# Side-chain preferences of a minibinder against the copper chaperone PCu(A)C

The target is the copper chaperone PCu(A)C from an unclassified *Psychrosphaera*, possibly a single domain of it.

Target sequence: MSLKIWKIVALSAAILWSNISFGHHLVMVEPVIRAAIHGMPSTAGFFSLTNSSDTDEYLINASSTISERVEFHNHIMNGDNMRMVKVDQILLPANDSIKFESGGMHLMFINLTNYPKAGSKVDVEFTTSSGRKFQITFSVKSILDEHKH

Starting binder sequence: DSAKEALLEVIASLKKVLKEIAASGGGSKKELEEFLKMFAEFIKKYKGKLNDEQLDMVLNVFQYVQELAKEGPSLDDVMMALFMLEDYVERQ

Modelled complex:
Amino acid sequence: MSLKIWKIVALSAAILWSNISFGHHLVMVEPVIRAAIHGMPSTAGFFSLTNSSDTDEYLINASSTISERVEFHNHIMNGDNMRMVKVDQILLPANDSIKFESGGMHLMFINLTNYPKAGSKVDVEFTTSSGRKFQITFSVKSILDEHKH
Amino acid sequence: DSAKEALLEVIASLKKVLKEIAASGGGSKKELEEFLKMFAEFIKKYKGKLNDEQLDMVLNVFQYVQELAKEGPSLDDVMMALFMLEDYVERQ
Repeated sequence: MSLKIWKIVALSAAILWSNISFGHHLVMVEPVIRAAIHGMPSTAGFFSLTNSSDTDEYLINASSTISERVEFHNHIMNGDNMRMVKVDQILLPANDSIKFESGGMHLMFINLTNYPKAGSKVDVEFTTSSGRKFQITFSVKSILDEHKH
Repeated sequence: DSAKEALLEVIASLKKVLKEIAASGGGSKKELEEFLKMFAEFIKKYKGKLNDEQLDMVLNVFQYVQELAKEGPSLDDVMMALFMLEDYVERQ
């Protein structure tokens, strides 16, 4: 009877351990939203993301209260002309990091309803391909202020 | 319309110039100032084809890039400003 109890406890602990490990595998670094160019109805956001799990994952949606939509964008070459295009999802490769930057993958906040001011904070909600939702606080920064000392 | 097409063509030309500067290892303040002169010349040449809203946005972006140039060159930030202008024009 005691041996059967130990087997049940050990199995339960293993299940809990696996669930805890899954919850800590995505780490976002330097989440920034650019203060919009005067009069522009949209702005961009950037971050780095590390996936420390052995499983590929995707960001499939993003949303924020500062805009009607948040889109994932990347760049393509159309002949000699590089253009931004909307993409449906962002691959987060297993055991790897990705960086969103100018000229690469980034967020677009489309049809701003609240104009983000430099120095403020903005929450962005992400949805993953596994159905998990999480919220990240982005800092709003002006490029012009960043270059000043 | 023809204003939209003209503006997209100008933006493509400006992006190509920035790519050429970046490929040569450039991006000095002087090279960015020459880029701004070219941008200003394109605005003067095409402004008669633009409506007031389009012209205002082009001038806002020009002014933004002009301020970036004063603080030190960042070709990626200038290119991003052009992408933002292009996206604006595409959605009009």

All structures and binding effects described here are computed predictions, and none is an experimental observation.

## Binder helices 3 and 4

The first variant combines E67Q in helix 3 with Y88F in helix 4. Binder E67 rests against target L144, and Y88 against target M40 and P41. Predicted affinity is essentially unaltered, and the starting design remains the incumbent, the best design so far. Both new residues keep the old contacts, suggesting that neither the charge at 67 nor the hydroxyl at 88 is essential.

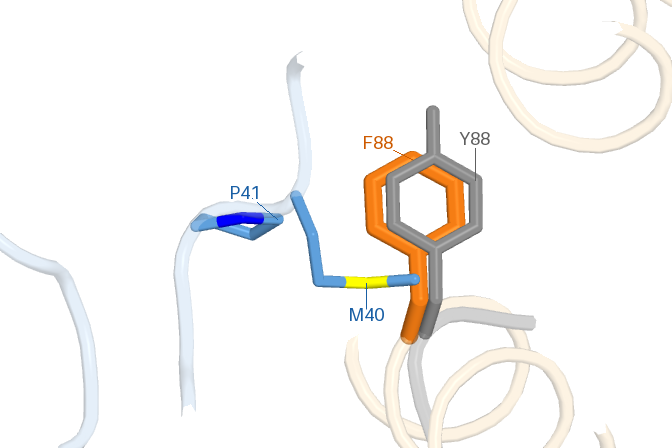
Y88F beside target M40 and P41, with the old side chain gray, the new one orange and target residues blue, as in all close-ups. Throughout, dashed lines are the polar contacts of just the one model drawn; the description keeps to bonds found in a majority of the models.

The next variant pairs L68Y with E86L. Binder L68 lies against target I143 and L144, while E86 grazes target N81 through M84. Under these mutations, the modelled interface becomes far weaker. The binder cannot be placed reliably, so neither mutation can be blamed from this variant alone.

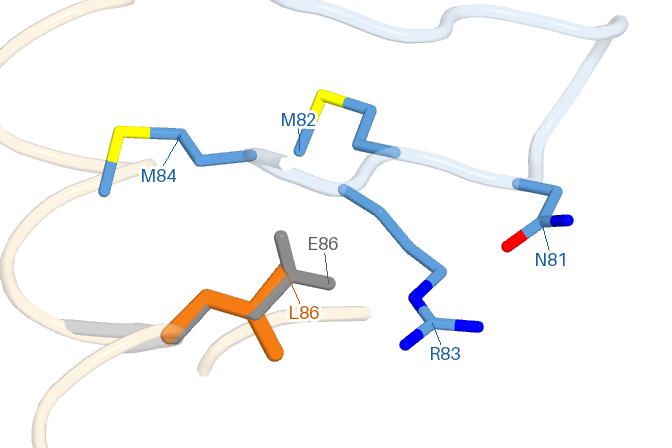
E86L with target N81, M82, R83 and M84.

S74F alters a binder loop residue with no lasting target contact. It comes with R91L, at an arginine that forms a salt bridge with target E71 and touches I110, though close to the like charge of R69. The resulting complex is predicted to be less stable. F74 reaches target I143 and H147, but L91 disengages. Binder M84 also loses target S42 and M108, and binder K19 its hydrogen bond to the target's D80 backbone. The lost salt bridge may contribute, although its effect is not isolated.

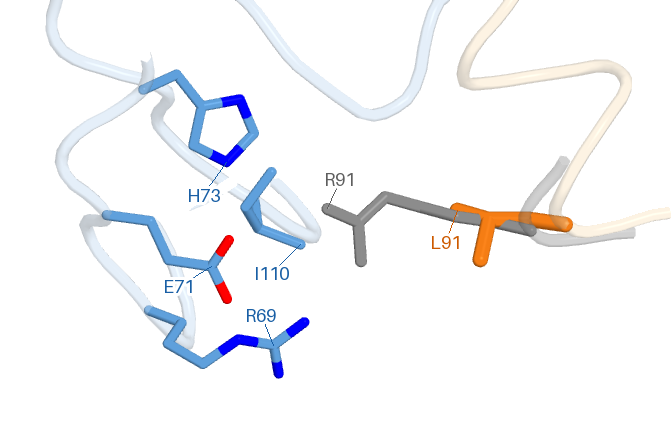
R91L with target R69, E71, H73 and I110.

## The patch around target I143 and L144

L68Y now appears alone, replacing the leucine that spans target I143 and L144. Predicted affinity is severely compromised. The tyrosine retains only I143, while binder K19 again loses its hydrogen bond and binder M84 leaves target S42. The ring is probably too bulky here, which could also account for the earlier result with E86L.

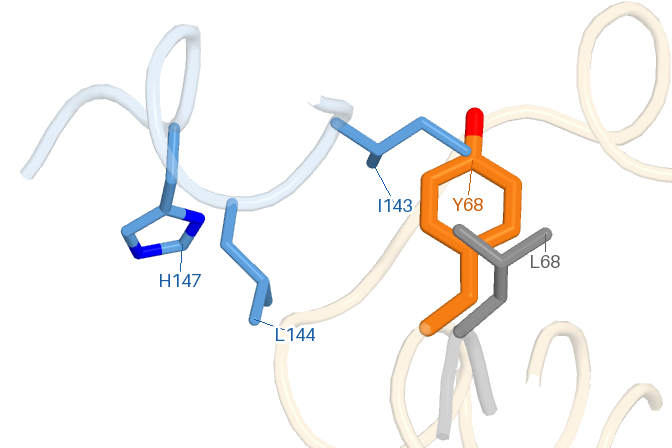
L68Y with target I143, L144 and H147.

L68I changes the same leucine, together with D76E in helix 4, where the aspartate only brushes target S102. The modelled interface becomes neither stronger nor weaker, and the incumbent stays. I68 touches I143 alone, and E76 forms a hydrogen bond to S102 through its backbone. Isoleucine gives up L144 just as tyrosine does, so bulk seems a better explanation of the tyrosine penalty, unless D76E is compensating here.

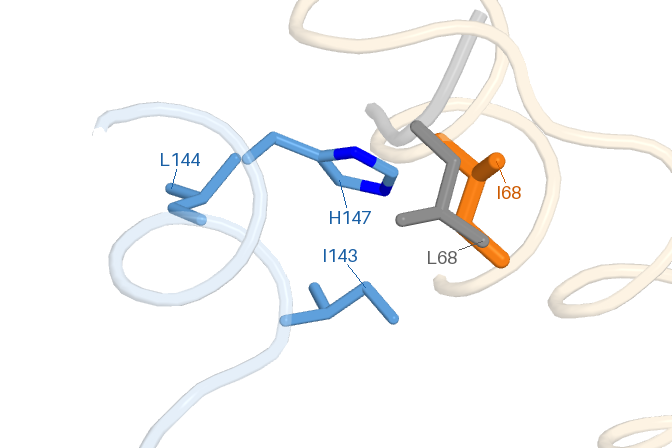
L68I with target I143, L144 and H147.

E67N shortens the binder residue lying against target L144, and P73A replaces a loop proline with no persistent contact. Following these mutations, the complex is predicted to be more stable, and this variant becomes the incumbent. N67 keeps L144 and A73 meets target H147, although binder K19 loses its hydrogen bond to target D80. Removing proline may let the loop settle closer, but either mutation could supply the gain.

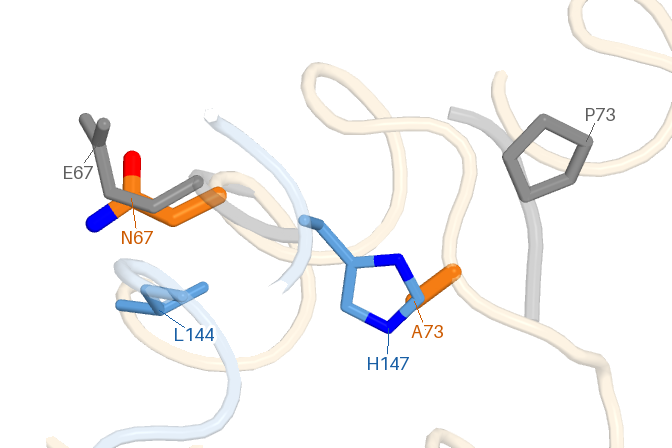
E67N and P73A with target L144 and H147.

## The target segments around M40 and M82

L85F enlarges a helix 4 residue that only skims target M40. Predicted affinity is compromised. The ring gains no firmer hold on M40. Binder D77 acquires a hydrogen bond to target S102, but binder L68 loses target L144, Y88 loses target M40, and K16 loses a salt bridge to target D80. In this setting, the ring appears to disturb its neighbours without adding contact of its own.

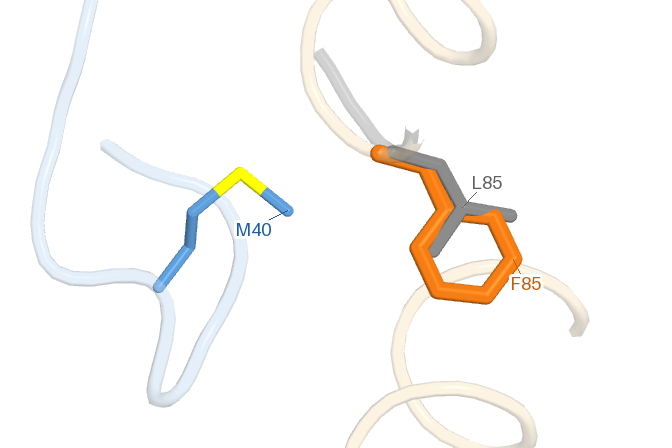
L85F beside target M40.

K15M, in helix 1, replaces a lysine that donates hydrogen bonds to target N81 and the backbone of target M82. Under K15M, the interface is expected to become much weaker. Methionine makes only glancing contact with M82. It offers similar length but no amino group, implying that these polar bonds are an important anchor.

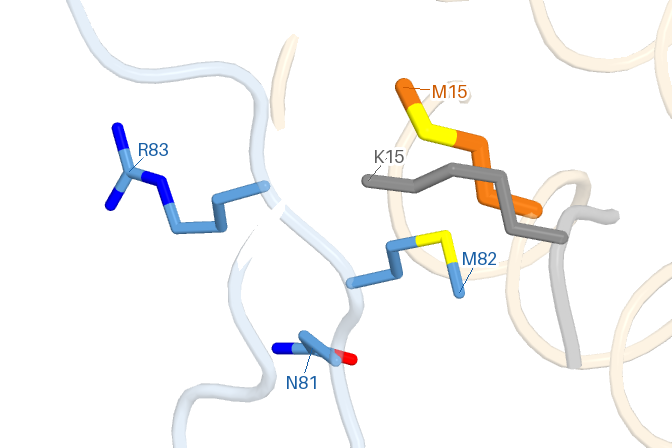
K15M with target N81, M82 and R83.

M57N and L68W both fall in helix 3, where M57 covers target G39 and M40, and L68 covers target I143 and L144. The computed complex is far less stable. N57 retains only M40, and W68 only I143. Binder N60, N67 and A73 also lose their packing against target H38, L144 and H147, respectively. Tryptophan plausibly repeats the crowding inferred for tyrosine, leaving the cost of M57N unknown.

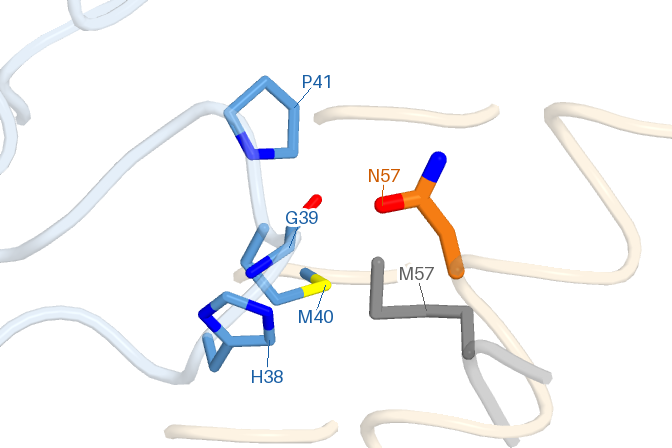
M57N with target H38, G39, M40 and P41.

E86Y and R91V replace the binder glutamate bordering target N81 through M84 and the arginine paired with target E71. Predicted affinity is heavily compromised, and no dependable binding arrangement emerges. Both variants that make position 91 aliphatic thus fare poorly, consistent with a useful salt bridge, but each carries a second mutation.

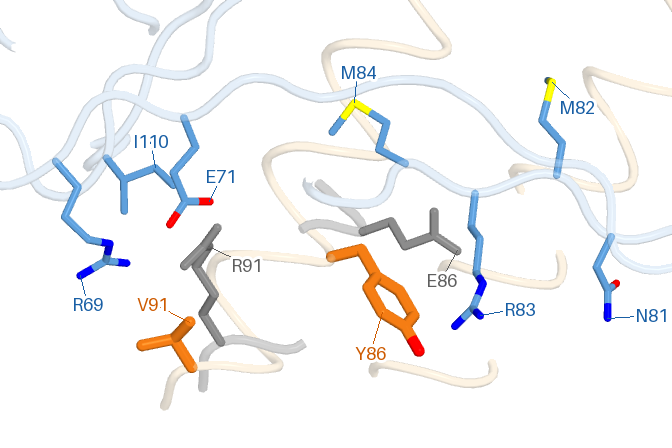
R91V and E86Y with target R69, E71, N81 through M84, and I110.

N60V replaces a helix 3 asparagine that lies against target H38 and hydrogen-bonds to its backbone. The modelled interface becomes far weaker. Valine scarcely reaches target I37 and H38, and binder M57, A73 and M84 lose target G39, H147 and S42, respectively. A valine side chain cannot hydrogen-bond, so the asparagine amide probably helps hold the binder in register with this loop.

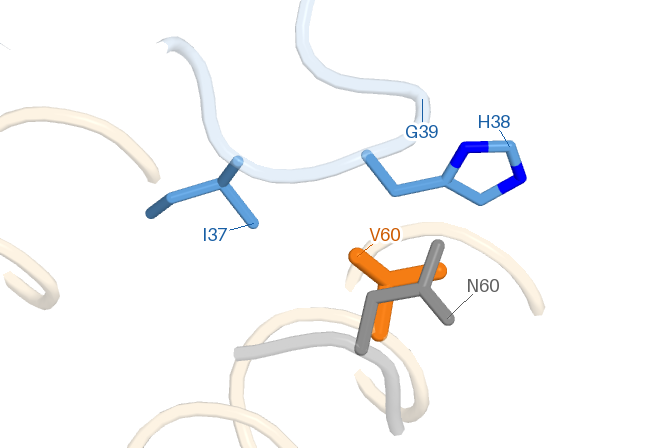
N60V with target I37, H38 and G39.

## The target's strands and the binder's outlying positions

F83L changes the helix 4 phenylalanine seated against target H75, M82 and M84. Following F83L, the complex is predicted to be more stable, and the mutation joins the incumbent. Leucine keeps those partners and adds target R83. Binder K19 takes over from K16 in the salt bridge to target D80, D76 reaches target G103, and D77 hydrogen-bonds to target S102, although binder M84 loses target S42. The smaller side chain may let the helix sit more snugly on the strands.

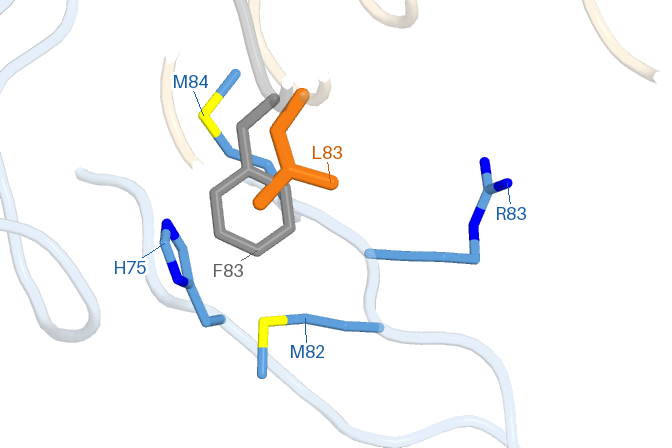
F83L with target H75, M82, R83 and M84.

E71D and A81F alter two marginal binder residues: E71 now only grazes target L144, H147 and K148, and A81 grazes target I37. Predicted affinity is sharply compromised. D71 stays peripheral, while F81 contacts target I37 and I143, and binder L85 gains target M40. However, binder N60 loses its packing against target H38, D76 its backbone hydrogen bond to target S102, and D87 its contact with target M84. The ring may wedge the surfaces apart, though E71D could share the cost.

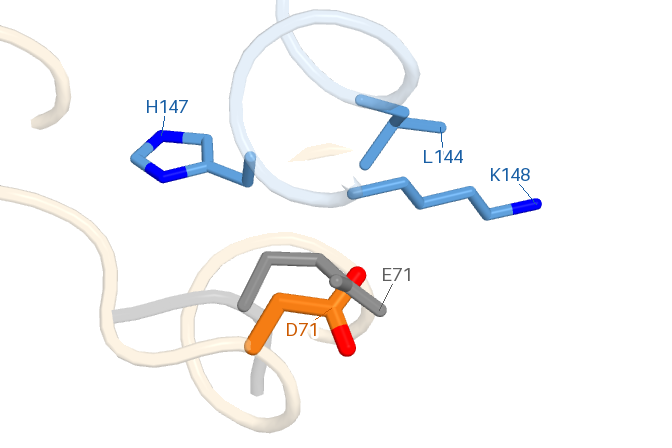
E71D with target L144, H147 and K148.

E71K reverses the charge of that same peripheral binder glutamate, and M80L replaces a helix 4 methionine lying against target F46, S102 and H106. The modelled interface becomes stronger, making this variant the incumbent. K71 settles against target L144 and L80 keeps the methionine's partners, while binder D76 loses its backbone hydrogen bond to S102. Lysine's long aliphatic stem may suit L144, and leucine may fill its site with less loss of flexibility, but their contributions cannot be separated.

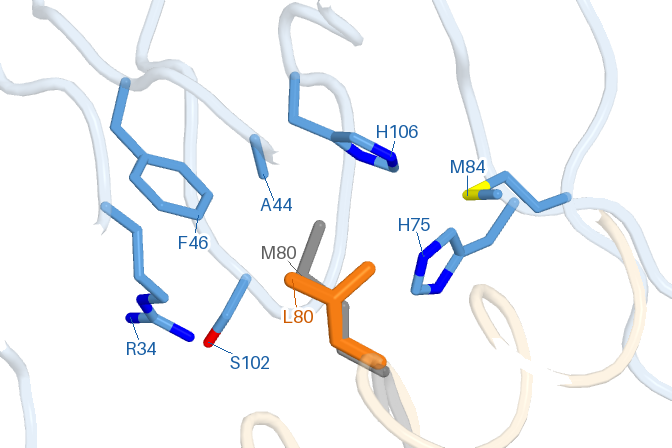
M80L with target R34, A44, F46, H75, M84, S102 and H106.

A23K changes a helix 1 alanine with no sustained target contact. The complex is predicted to be about equally stable, and the mutation is not retained. Lysine also finds no regular partner, as befits a position outside the interface.

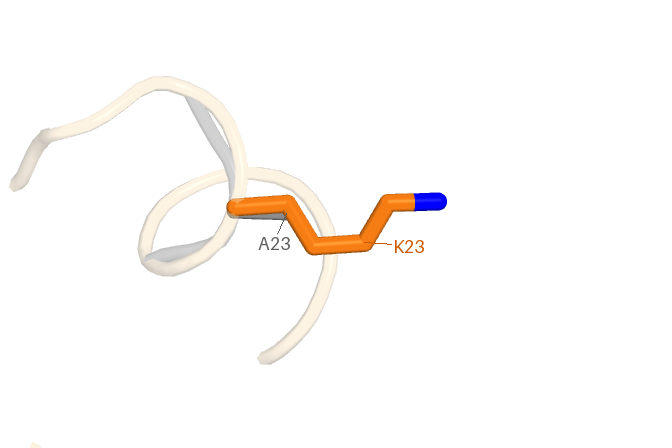
A23K, with no target residue near enough to be drawn.

L85Y replaces the binder leucine skimming target M40, and E86D shortens a glutamate that now forms a salt bridge with target R83. Predicted affinity is about unaltered, so the incumbent stands. D86 keeps the bridge, and Y85 engages M40 as binder M84 and Y88 lose it. Binder V61 leaves target I37, while K16 pairs with target D80 and E90 lies against target R83. Gains and losses may cancel. Unlike F85, this ring engages M40, but the partner mutation and changed background prevent a clean comparison.

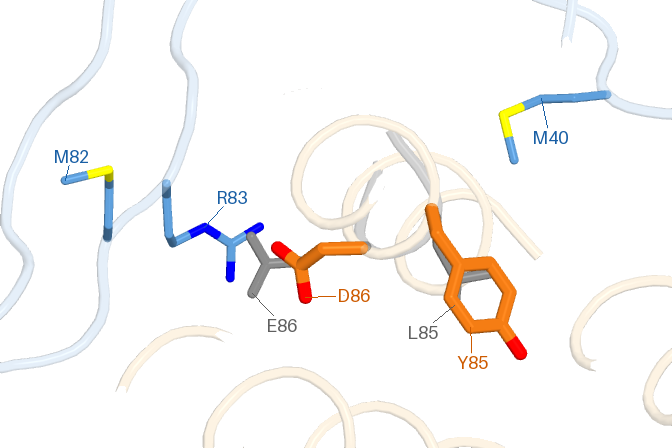
E86D and L85Y with target M40, M82 and R83.

L80Y and E86Y replace the binder leucine against target F46, S102 and H106 and the glutamate paired with target R83. Under these mutations, the interface is expected to become weaker, and neither is kept. Y80 retains F46 but trades S102 and H106 for target R34 and A44, hydrogen-bonding to the A44 backbone. Y86 lies against R83 and hydrogen-bonds to target N81. Binder A12 and K16 gain contacts, while K19, V61 and D76 lose some. The additions apparently fail to repay the lost salt bridge and altered packing.

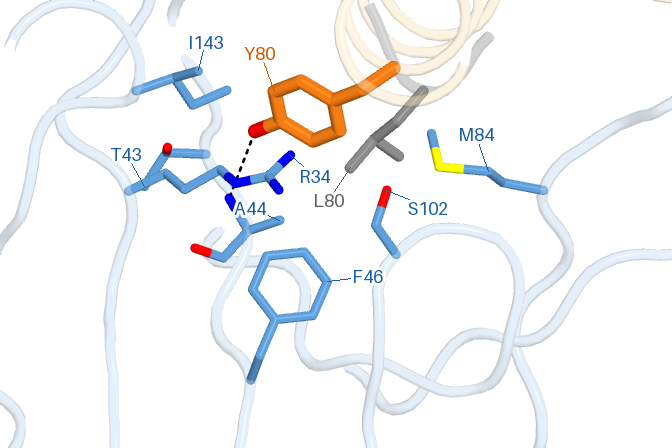
L80Y with target R34, T43, A44, F46, M84, S102 and I143.

## What the target asks of a binder

The best design carries E67N, P73A, F83L, E71K and M80L. It is predicted to bind far better than the starting design, with a confidently modelled interface.

Final binder sequence: DSAKEALLEVIASLKKVLKEIAASGGGSKKELEEFLKMFAEFIKKYKGKLNDEQLDMVLNVFQYVQNLAKKGASLDDVMLALLMLEDYVERQ

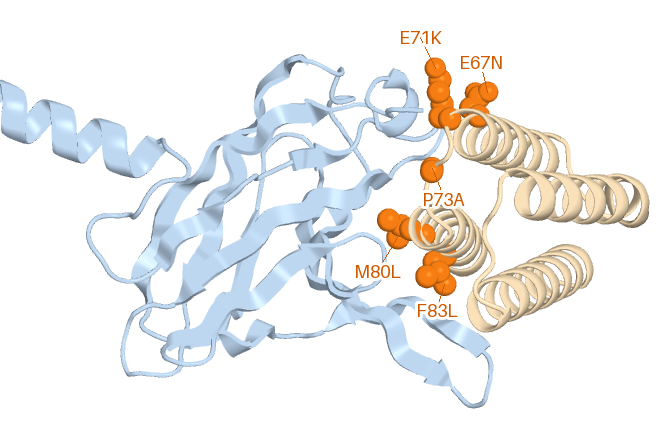
The final complex, with the target pale blue, the binder pale orange and side chains that differ from the start shown as orange spheres.

The predictions favor keeping two polar anchors on the binder: K15, bonded to target N81 and the M82 backbone, and N60, bonded to the target's H38 backbone. A nonpolar replacement at either is very costly in the models. They also favor, less conclusively, an acid at binder 86 facing target R83 and arginine at 91 facing target E71. Binder D77 and E90 form salt bridges with target R34 and R83, but neither is varied.

For packing, the predictions favor medium-sized aliphatic side chains: leucine or possibly isoleucine at binder 68 against target I143, leucine at 83 against target H75, M82 and M84, and leucine or methionine at 80 against target F46 and H106. Binder M57, M84 and Y88 cover the target's M40 region, and Y64 spans target I37, I143 and L144. Binder N67, A73, K71 and L80 enter in pairs, so their individual worth is uncertain.

The models argue against aromatic rings at binder 68 and phenylalanine at 85 and, on weaker evidence, against rings at 80, 81 and 86. Rings that add contacts of their own often coincide with losses elsewhere, and the predictions favor side chains that fit while leaving the polar anchors in place.